An arginine on a helical face of the target meets three residues of the starting binder at once: a leucine lies against it, and two aspartates pair with its charge. The target is a lysozyme inhibitor LprI family protein from Pseudomonas viridiflava, and its partner is a 63-residue minibinder.

Target sequence: MRKGRKNTADARLNDSYKKLIARAQRQYRSDARLGDEFKAKLKESQRAWLKLRDTNCPLEAFEIEVGQAAYLTTINNCVAGMSLERAAYLDKVLPDI

Starting binder: MSEKAKNLLEMMLNLMDDDDDIEDVKEDFKNSAKIKGIDDEDDLKEILEIAKIYLKKLKEKKQ

The two are predicted to dock like this:
């Protein structure tokens, strides 16, 4: 079985983010100021989301000792799940016309 | 570089701004790398160096 569903989730998130930037560039090509504002707000939102993920996942594993395999499994599942959900959300922001 | 480290680097570069402080960037990266289980010291050093160079380039374009 191929390893890397967790790696695939991060790659999926990066792809969704880049595609959204590209959509914004296309949709706001006649209004660079608005396009720049959209991209700045998106980046701010994404930075906040990343902080949320990286603090939430240790919380989900709180009662598991860090050296145990179940700790890493819980962290990895949380990271993958949150990242796939975020990617799906980003795919729906600013849909193509 | 491992696939995990490559994906984290890409995420970091996508989110950096020209007004970021390099020490804050390093701390955020180290926290995310810890969560992701990235513990290869050579990969960590390479990523931090790339981020530092990229931040410098962003600041130079701001002028």
């Amino acid at each position: 079985m191929r390893k890397g569903r967790k790696n695939t989730a991060d790659a999926r998130l990066n792809d969704s983010y880049k595609k959204l930037i590209a959509r914004a560039q296309r949709q706001y090509r006649s209004d660079a100021r608005l396009g720049d504002e959209f991209k700045a707000k998106l980046k701010e939102s994404q930075r906040a989301w990343l902080k949320l993920r990286d603090t939430n996942c240790p919380l989900e594993a709180f009662e598991i000792e860090v050296g145990q395999a179940a700790y890493l499994t819980t962290i990895n599942n949380c990271v993958a799940g949150m990242s796939l959900e975020r990617a799906a959300y980003l795919d729906k922001v600013l849909p193509d016309i | 570089m491992s696939e995990k480290a490559k994906n984290l680097l890409e995420m970091m570069l996508n989110l950096m701004d020209d007004d970021d402080d390099i020490e804050d960037v390093k701390e955020d990266f180290k926290n995310s790398a810890k969560i992701k289980g990235i513990d290869d010291e050579d990969d960590l050093k390479e990523i931090l160096e790339i981020a530092k160079i990229y931040l410098k380039k962003l600041k130079e374009k701001k002028q």

The arginine is target R47. The binder's first helix runs past target N14, Y17 and K18, the following loop meets K43 and R47, and the second helix covers K51, D54 and P58. All structures here are predicted, and every verdict on binding is computed from them rather than measured. Each mutant carries substitutions in the binder and is compared with its parent, the best design up to that point.

The first substitution, N14M, replaces a first-helix asparagine that rests against target Y17. After this change, the binder is predicted to bind more tightly. The methionine keeps the tyrosine contact and also reaches target N14 and K18, while binder E10 gains a hydrogen bond to target N14. A longer, flexible, nonpolar side chain probably covers the ring and its neighbours better. This mutant becomes the parent.

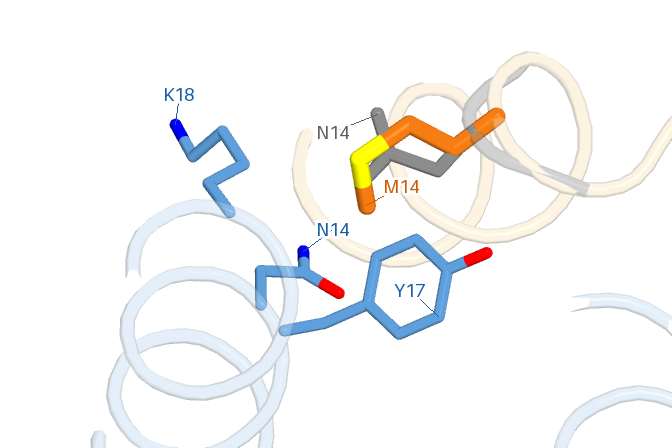
N14M beside target N14, Y17 and K18, with the old side chain in gray, the new one in orange and target residues in blue. Here and below, any dashes link polar atoms that lie close in one sampled model; a bond that most other predictions lack is treated as absent in the text.

I35V shortens a second-helix isoleucine that touches target D54 and P58. Compared with the parent, the mutant shows essentially no change in predicted affinity. Valine reaches both residues, suggesting that the extra methyl group is dispensable. The parent is kept.

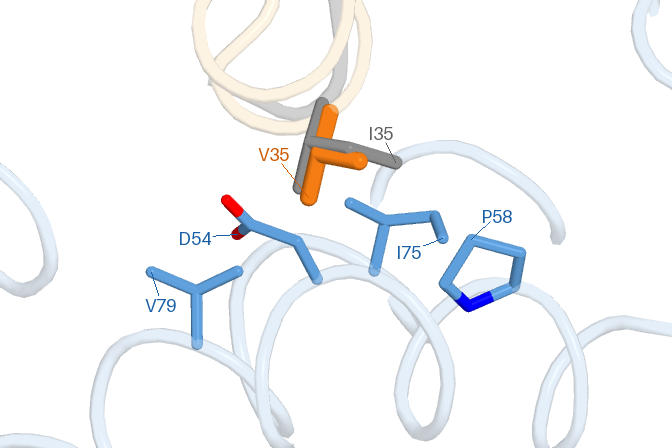
I35V with target D54, P58, I75 and V79.

D17K/I35V/L44I combines that valine with two other substitutions. Binder D17, in the loop, forms salt bridges with target K43 and R47, while binder L44, in the third helix, has no consistent target contact. The combination counts as a gain for modelled binding. The new lysine lies along target K43, E44 and R47 and pairs with E44, despite the like charge of R47 nearby. That pairing is a plausible cause, since valine alone made little difference and binder I44 makes no steady contact, but this mutant does not isolate it. All three substitutions pass into the new parent.

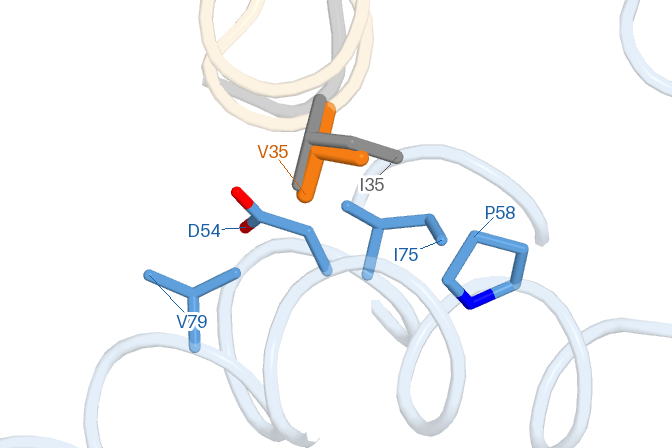
The I35V substitution of the triple mutant, with target D54, P58, I75 and V79.

L15H/K17S/D28N alters three contact points. Binder L15 nestles against target Y17, Q46 and R47, and binder K17 and D28 pair with target E44 and K51, respectively. Together the substitutions greatly weaken the predicted interaction. The mutant cannot be placed reliably on the target, so its contacts are unknown. Losing a nonpolar contact and two charges could each matter, and the parent stays.

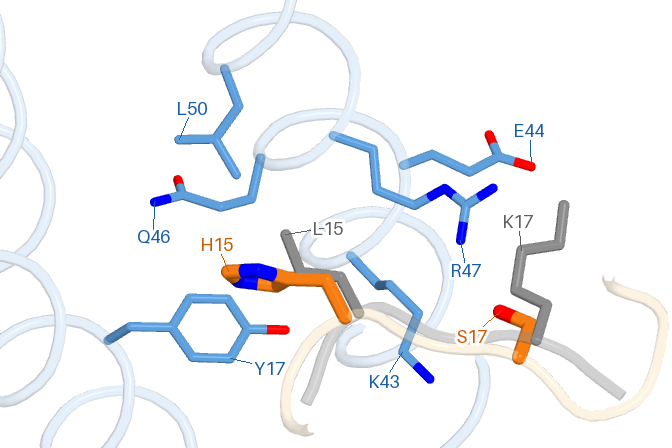
L15H and K17S among target Y17, K43, E44, Q46, R47 and L50.

The K17H mutant changes only the loop lysine that lies along target K43, E44 and R47. It is predicted to be a weaker binder than the parent. Histidine merely grazes target E44 and R47. Being shorter and mostly uncharged, it probably cannot replace either the reach of lysine or its salt bridge.

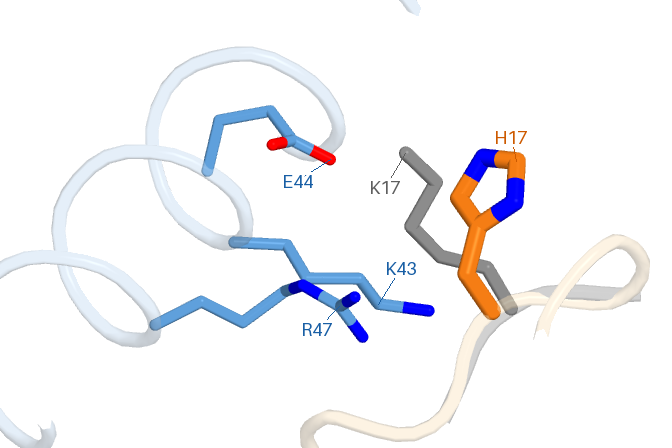
K17H with target K43, E44 and R47.

E10L/D20V/S32P replaces three polar residues. Binder E10 bonds with target N14 and K18, binder D20 pairs with target R47, and binder S32 hydrogen-bonds to target D54. After these substitutions, the binder is expected to bind far more loosely. No dependable binding arrangement emerges. The new side chains cannot make those polar bonds, and proline may also distort the second helix, but the effects cannot be separated.

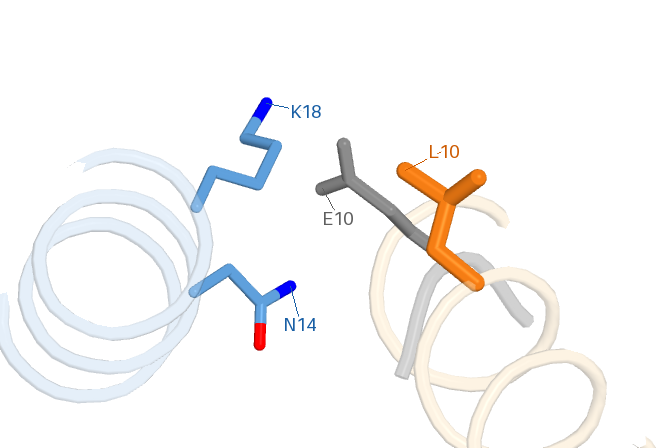
E10L near target N14 and K18, with the mutant laid onto the parent's pose.

D20Q removes the charge of the loop aspartate that pairs with target R47. Relative to the parent, computed affinity is about the same. Glutamine only brushes the arginine, but binder D28 switches its salt bridge from target K51 to R47, which may compensate. The substitution is not carried forward.

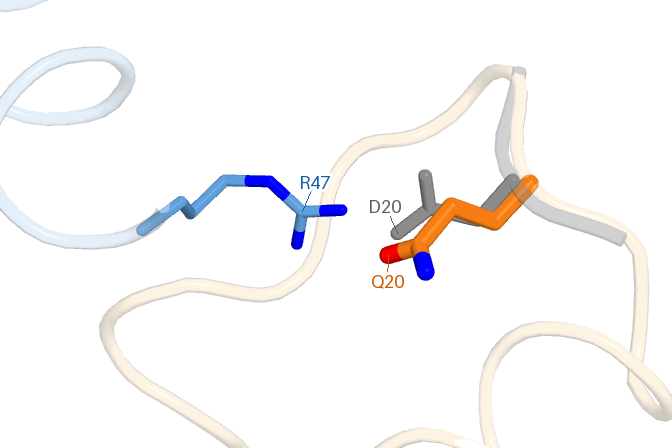
D20Q beside target R47.

L15F puts an aromatic ring in place of the leucine that sits against target Y17, Q46 and R47 and hydrogen-bonds to R47 through the backbone. This is a large loss for predicted binding. The mutant has no well-defined position on the target. Since phenylalanine is also nonpolar, the likely difficulty is fitting a larger, rigid ring into a space that suits leucine.

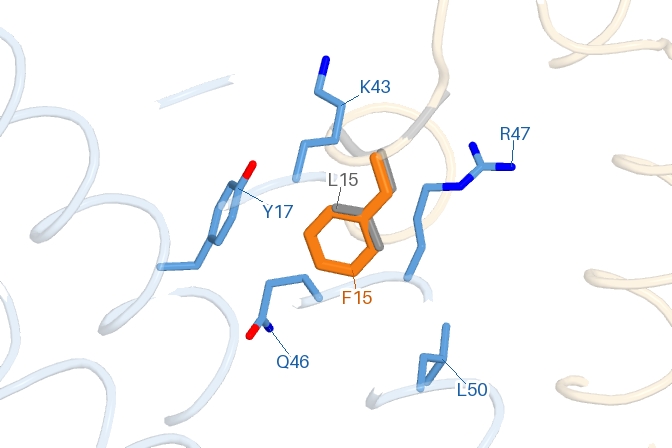
L15F among target Y17, K43, Q46, R47 and L50.

K17M exchanges the lysine paired with target E44 for a neutral side chain of similar shape. Its effect is to weaken the modelled interaction. Methionine still lies against target K43, E44 and R47 but forms no salt bridge. Read alongside K17H, this suggests that the positive charge contributes something that packing alone does not.

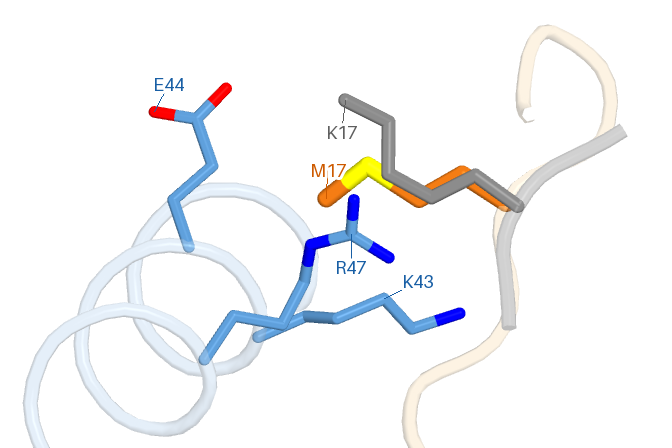
K17M with target K43, E44 and R47.

The E10Y mutant replaces the first-helix glutamate that hydrogen-bonds to target N14 and pairs with target K18. Of mutant and parent, the mutant is the weaker predicted binder. Tyrosine still leans on the asparagine but makes neither polar bond, and its ring apparently offers too little in return.

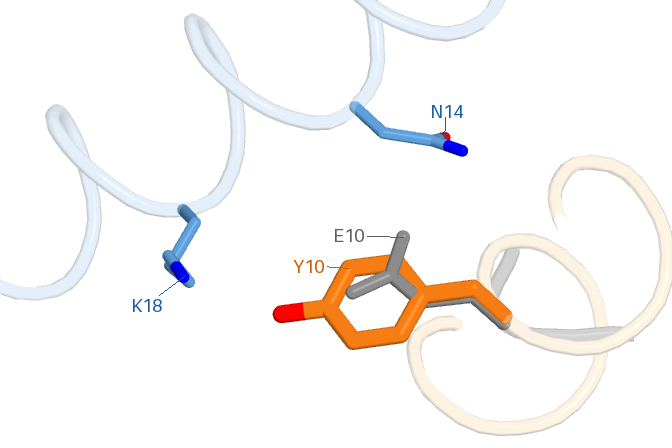
E10Y with target N14 and K18.

E10R reverses the charge of the same glutamate, opposite target N14 and K18. After this substitution, binding is predicted to be looser. Arginine scarcely reaches the asparagine and cannot pair with a lysine. The two single substitutions at this position thus suggest a preference for an acidic group.

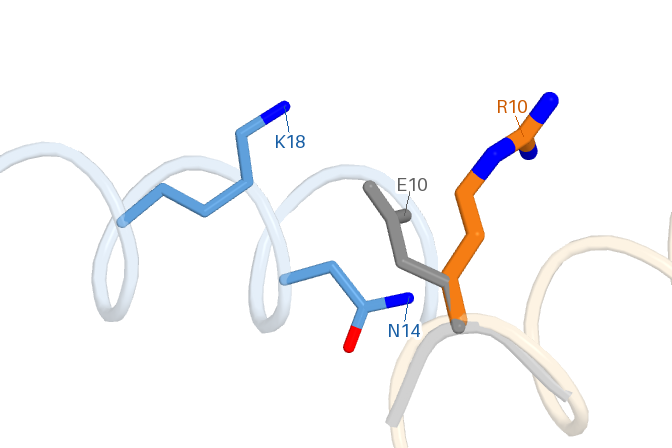
E10R with target N14 and K18.

M16L/K17D/D28E changes a loop methionine with a backbone hydrogen bond to target K43, along with the partners of target E44 and K51. Compared with the parent, the mutant loses predicted affinity. Leucine preserves the backbone bond, the restored aspartate pairs with target K43 and R47, and the glutamate turns to R47 as well. Giving up the bridges to target E44 and K51 may explain the loss, though no one substitution can be blamed.

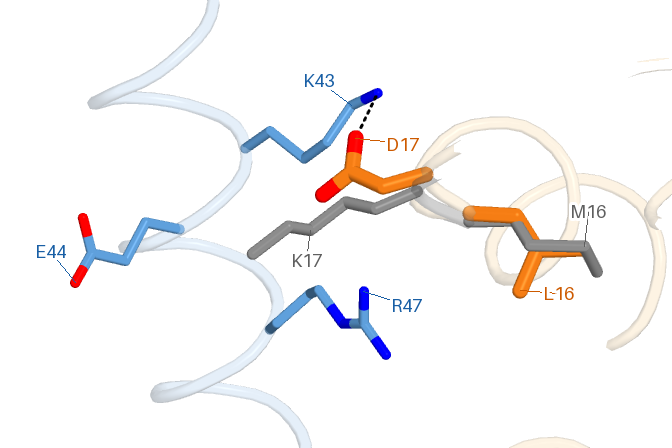
K17D and M16L with target K43, E44 and R47.

K4L, near the start of the first helix, replaces a lysine in only glancing contact with target N7. For modelled binding, the change is of little consequence. Leucine settles against target K6 and N7, but contact at this edge of the site seems to add little. The parent is retained.

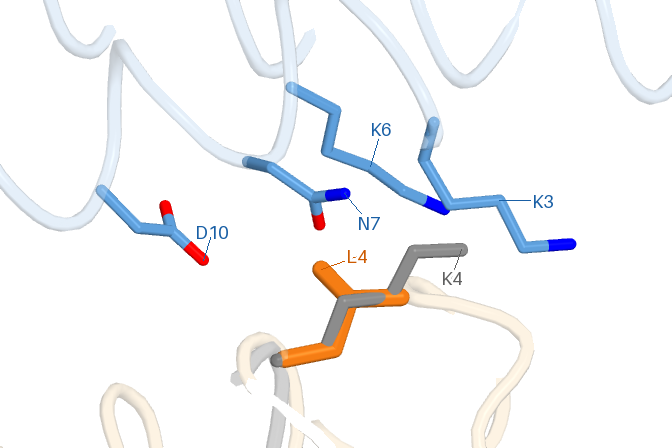
K4L with target K3, K6, N7 and D10.

E3K reverses the charge of the neighbouring glutamate, which also just brushes target N7. It leaves the predicted interaction much as it was. The lysine is no more engaged than the glutamate, so charge here probably matters little, and the parent again stays.

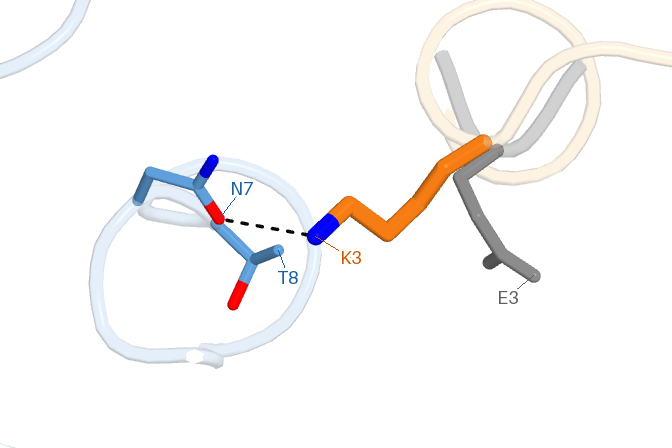
E3K near target N7 and T8.

E10V/V35A/K36F involves both contacting helices. Binder E10 bonds with target N14 and K18, binder V35 touches target D54 and P58, and binder K36 pairs with target D10 near the like charge of R53. The mutant is computed to be a weaker binder than its parent. Phenylalanine lies against target D10, R53 and V79, but the new valine and alanine make only marginal contacts. Two lost salt bridges and thinner packing at binder position 35 probably outweigh whatever the ring adds.

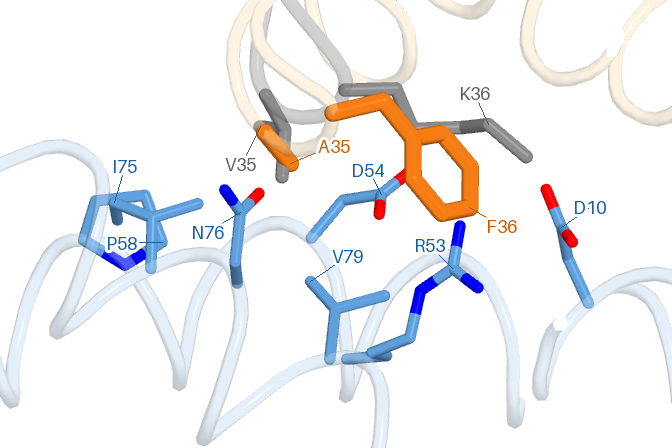
K36F and V35A with target D10, R53, D54, P58, I75, N76 and V79.

M14N/S32K/K36Q replaces the methionine spanning target N14, Y17 and K18, the serine bonded to target D54, and the lysine paired with target D10. After these substitutions, the binder is expected to hold more loosely. Asparagine touches only target Y17, the new lysine meets target L50 and D54 without the hydrogen bond, and glutamine skims its surroundings. The bridge from binder D28 to target K51 also disappears. Undoing N14M probably contributes, although its share is unknown.

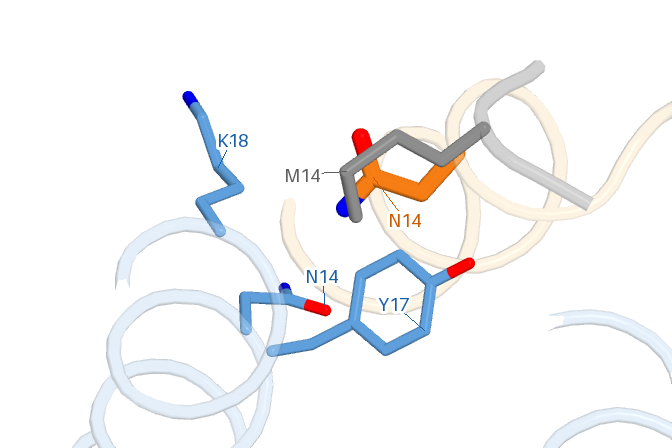
M14N with target N14, Y17 and K18.

S32M changes only the second-helix serine that hydrogen-bonds to target D54. Against the parent, this mutant shows a loss of predicted affinity. Methionine reaches target L50 instead, and binder V35 loses contact with target P58. A small hydroxyl-bearing residue seems to suit this spot, satisfying the aspartate while letting the helix sit close.

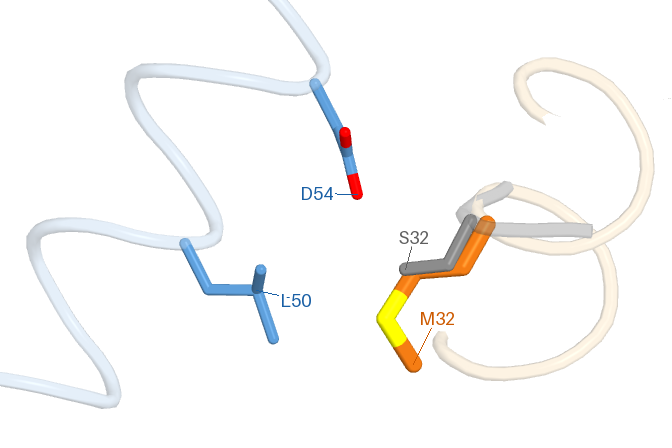
S32M with target L50 and D54.

L15E places a negative charge where leucine meets target Y17, Q46 and R47. The result is a large loss for computed binding. Glutamate forms a salt bridge with target R47 but gives up the contacts with Y17 and Q46 and the backbone hydrogen bond. Taken with L15F, this implies that the position needs both nonpolar character and a particular shape, for which an ion pair is no substitute.

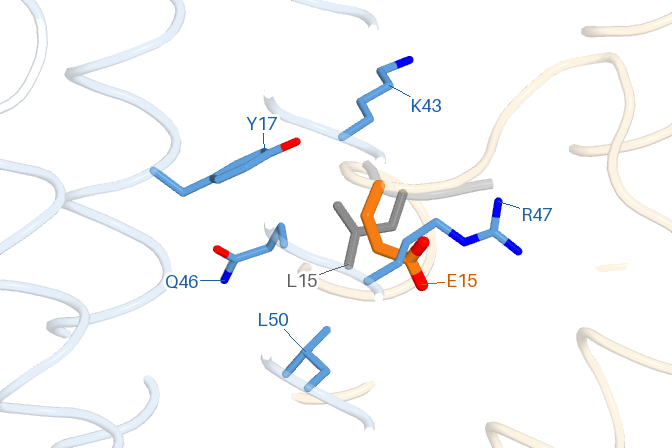
L15E among target Y17, K43, Q46, R47 and L50.

N31L replaces a second-helix asparagine that has no consistent contact with the target. The substitution strengthens the predicted interaction. Leucine rests against target K51 and D54, which remain bonded to binder D28 and S32. It probably covers the carbon portions of those charged side chains, adding packing without displacing their polar partners. The substitution is kept.

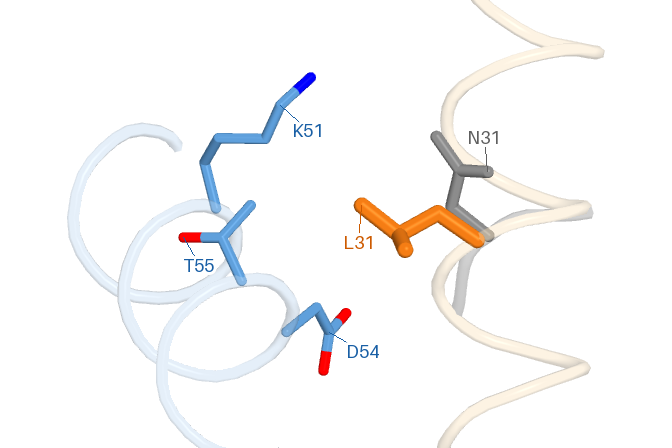
N31L with target K51, D54 and T55.

The best design overall is therefore N14M/D17K/N31L/I35V/L44I. It is predicted to bind far better than the starting design, and its interface is modelled with confidence.

Final binder: MSEKAKNLLEMMLMLMKDDDDIEDVKEDFKLSAKVKGIDDEDDIKEILEIAKIYLKKLKEKKQ

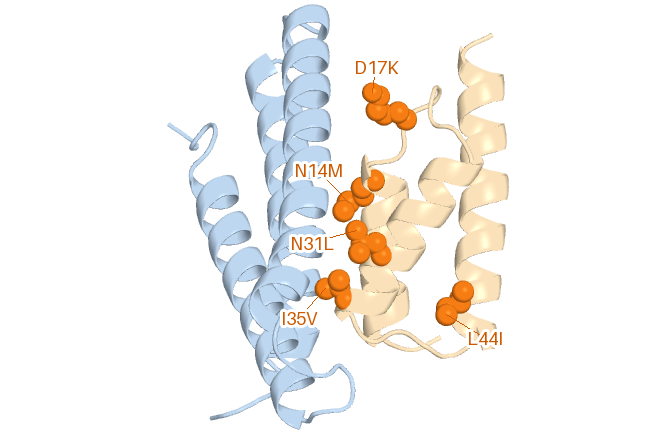
The final complex, with the target in pale blue, the binder in pale orange and side chains that differ from the start as orange spheres.

For this target, the predictions favor a closely fitted nonpolar centre surrounded by matched polar groups. On the binder's first helix, they favor leucine at 15 against target Y17, Q46 and R47, and methionine at 14 across target N14, Y17 and K18. On the second helix, leucine at 31 adds packing over target K51 and D54, and either valine or isoleucine serves at 35. Around these, the preferred binder residues are glutamate at 10 for target N14 and K18, lysine at 17 for target E44, and serine at 32 for target D54. Binder D28 and K36 supply salt bridges to target K51 and D10, though neither is tested alone, while binder positions 3, 4 and 20 tolerate the single substitutions tried.

The predictions argue most strongly against an aromatic ring or an acid at binder position 15. They also disfavor trading the polar bonds at binder positions 10, 17 and 32 for packing alone. Added nonpolar surface appears most useful beside those bonds, where it enlarges the contact and leaves them intact.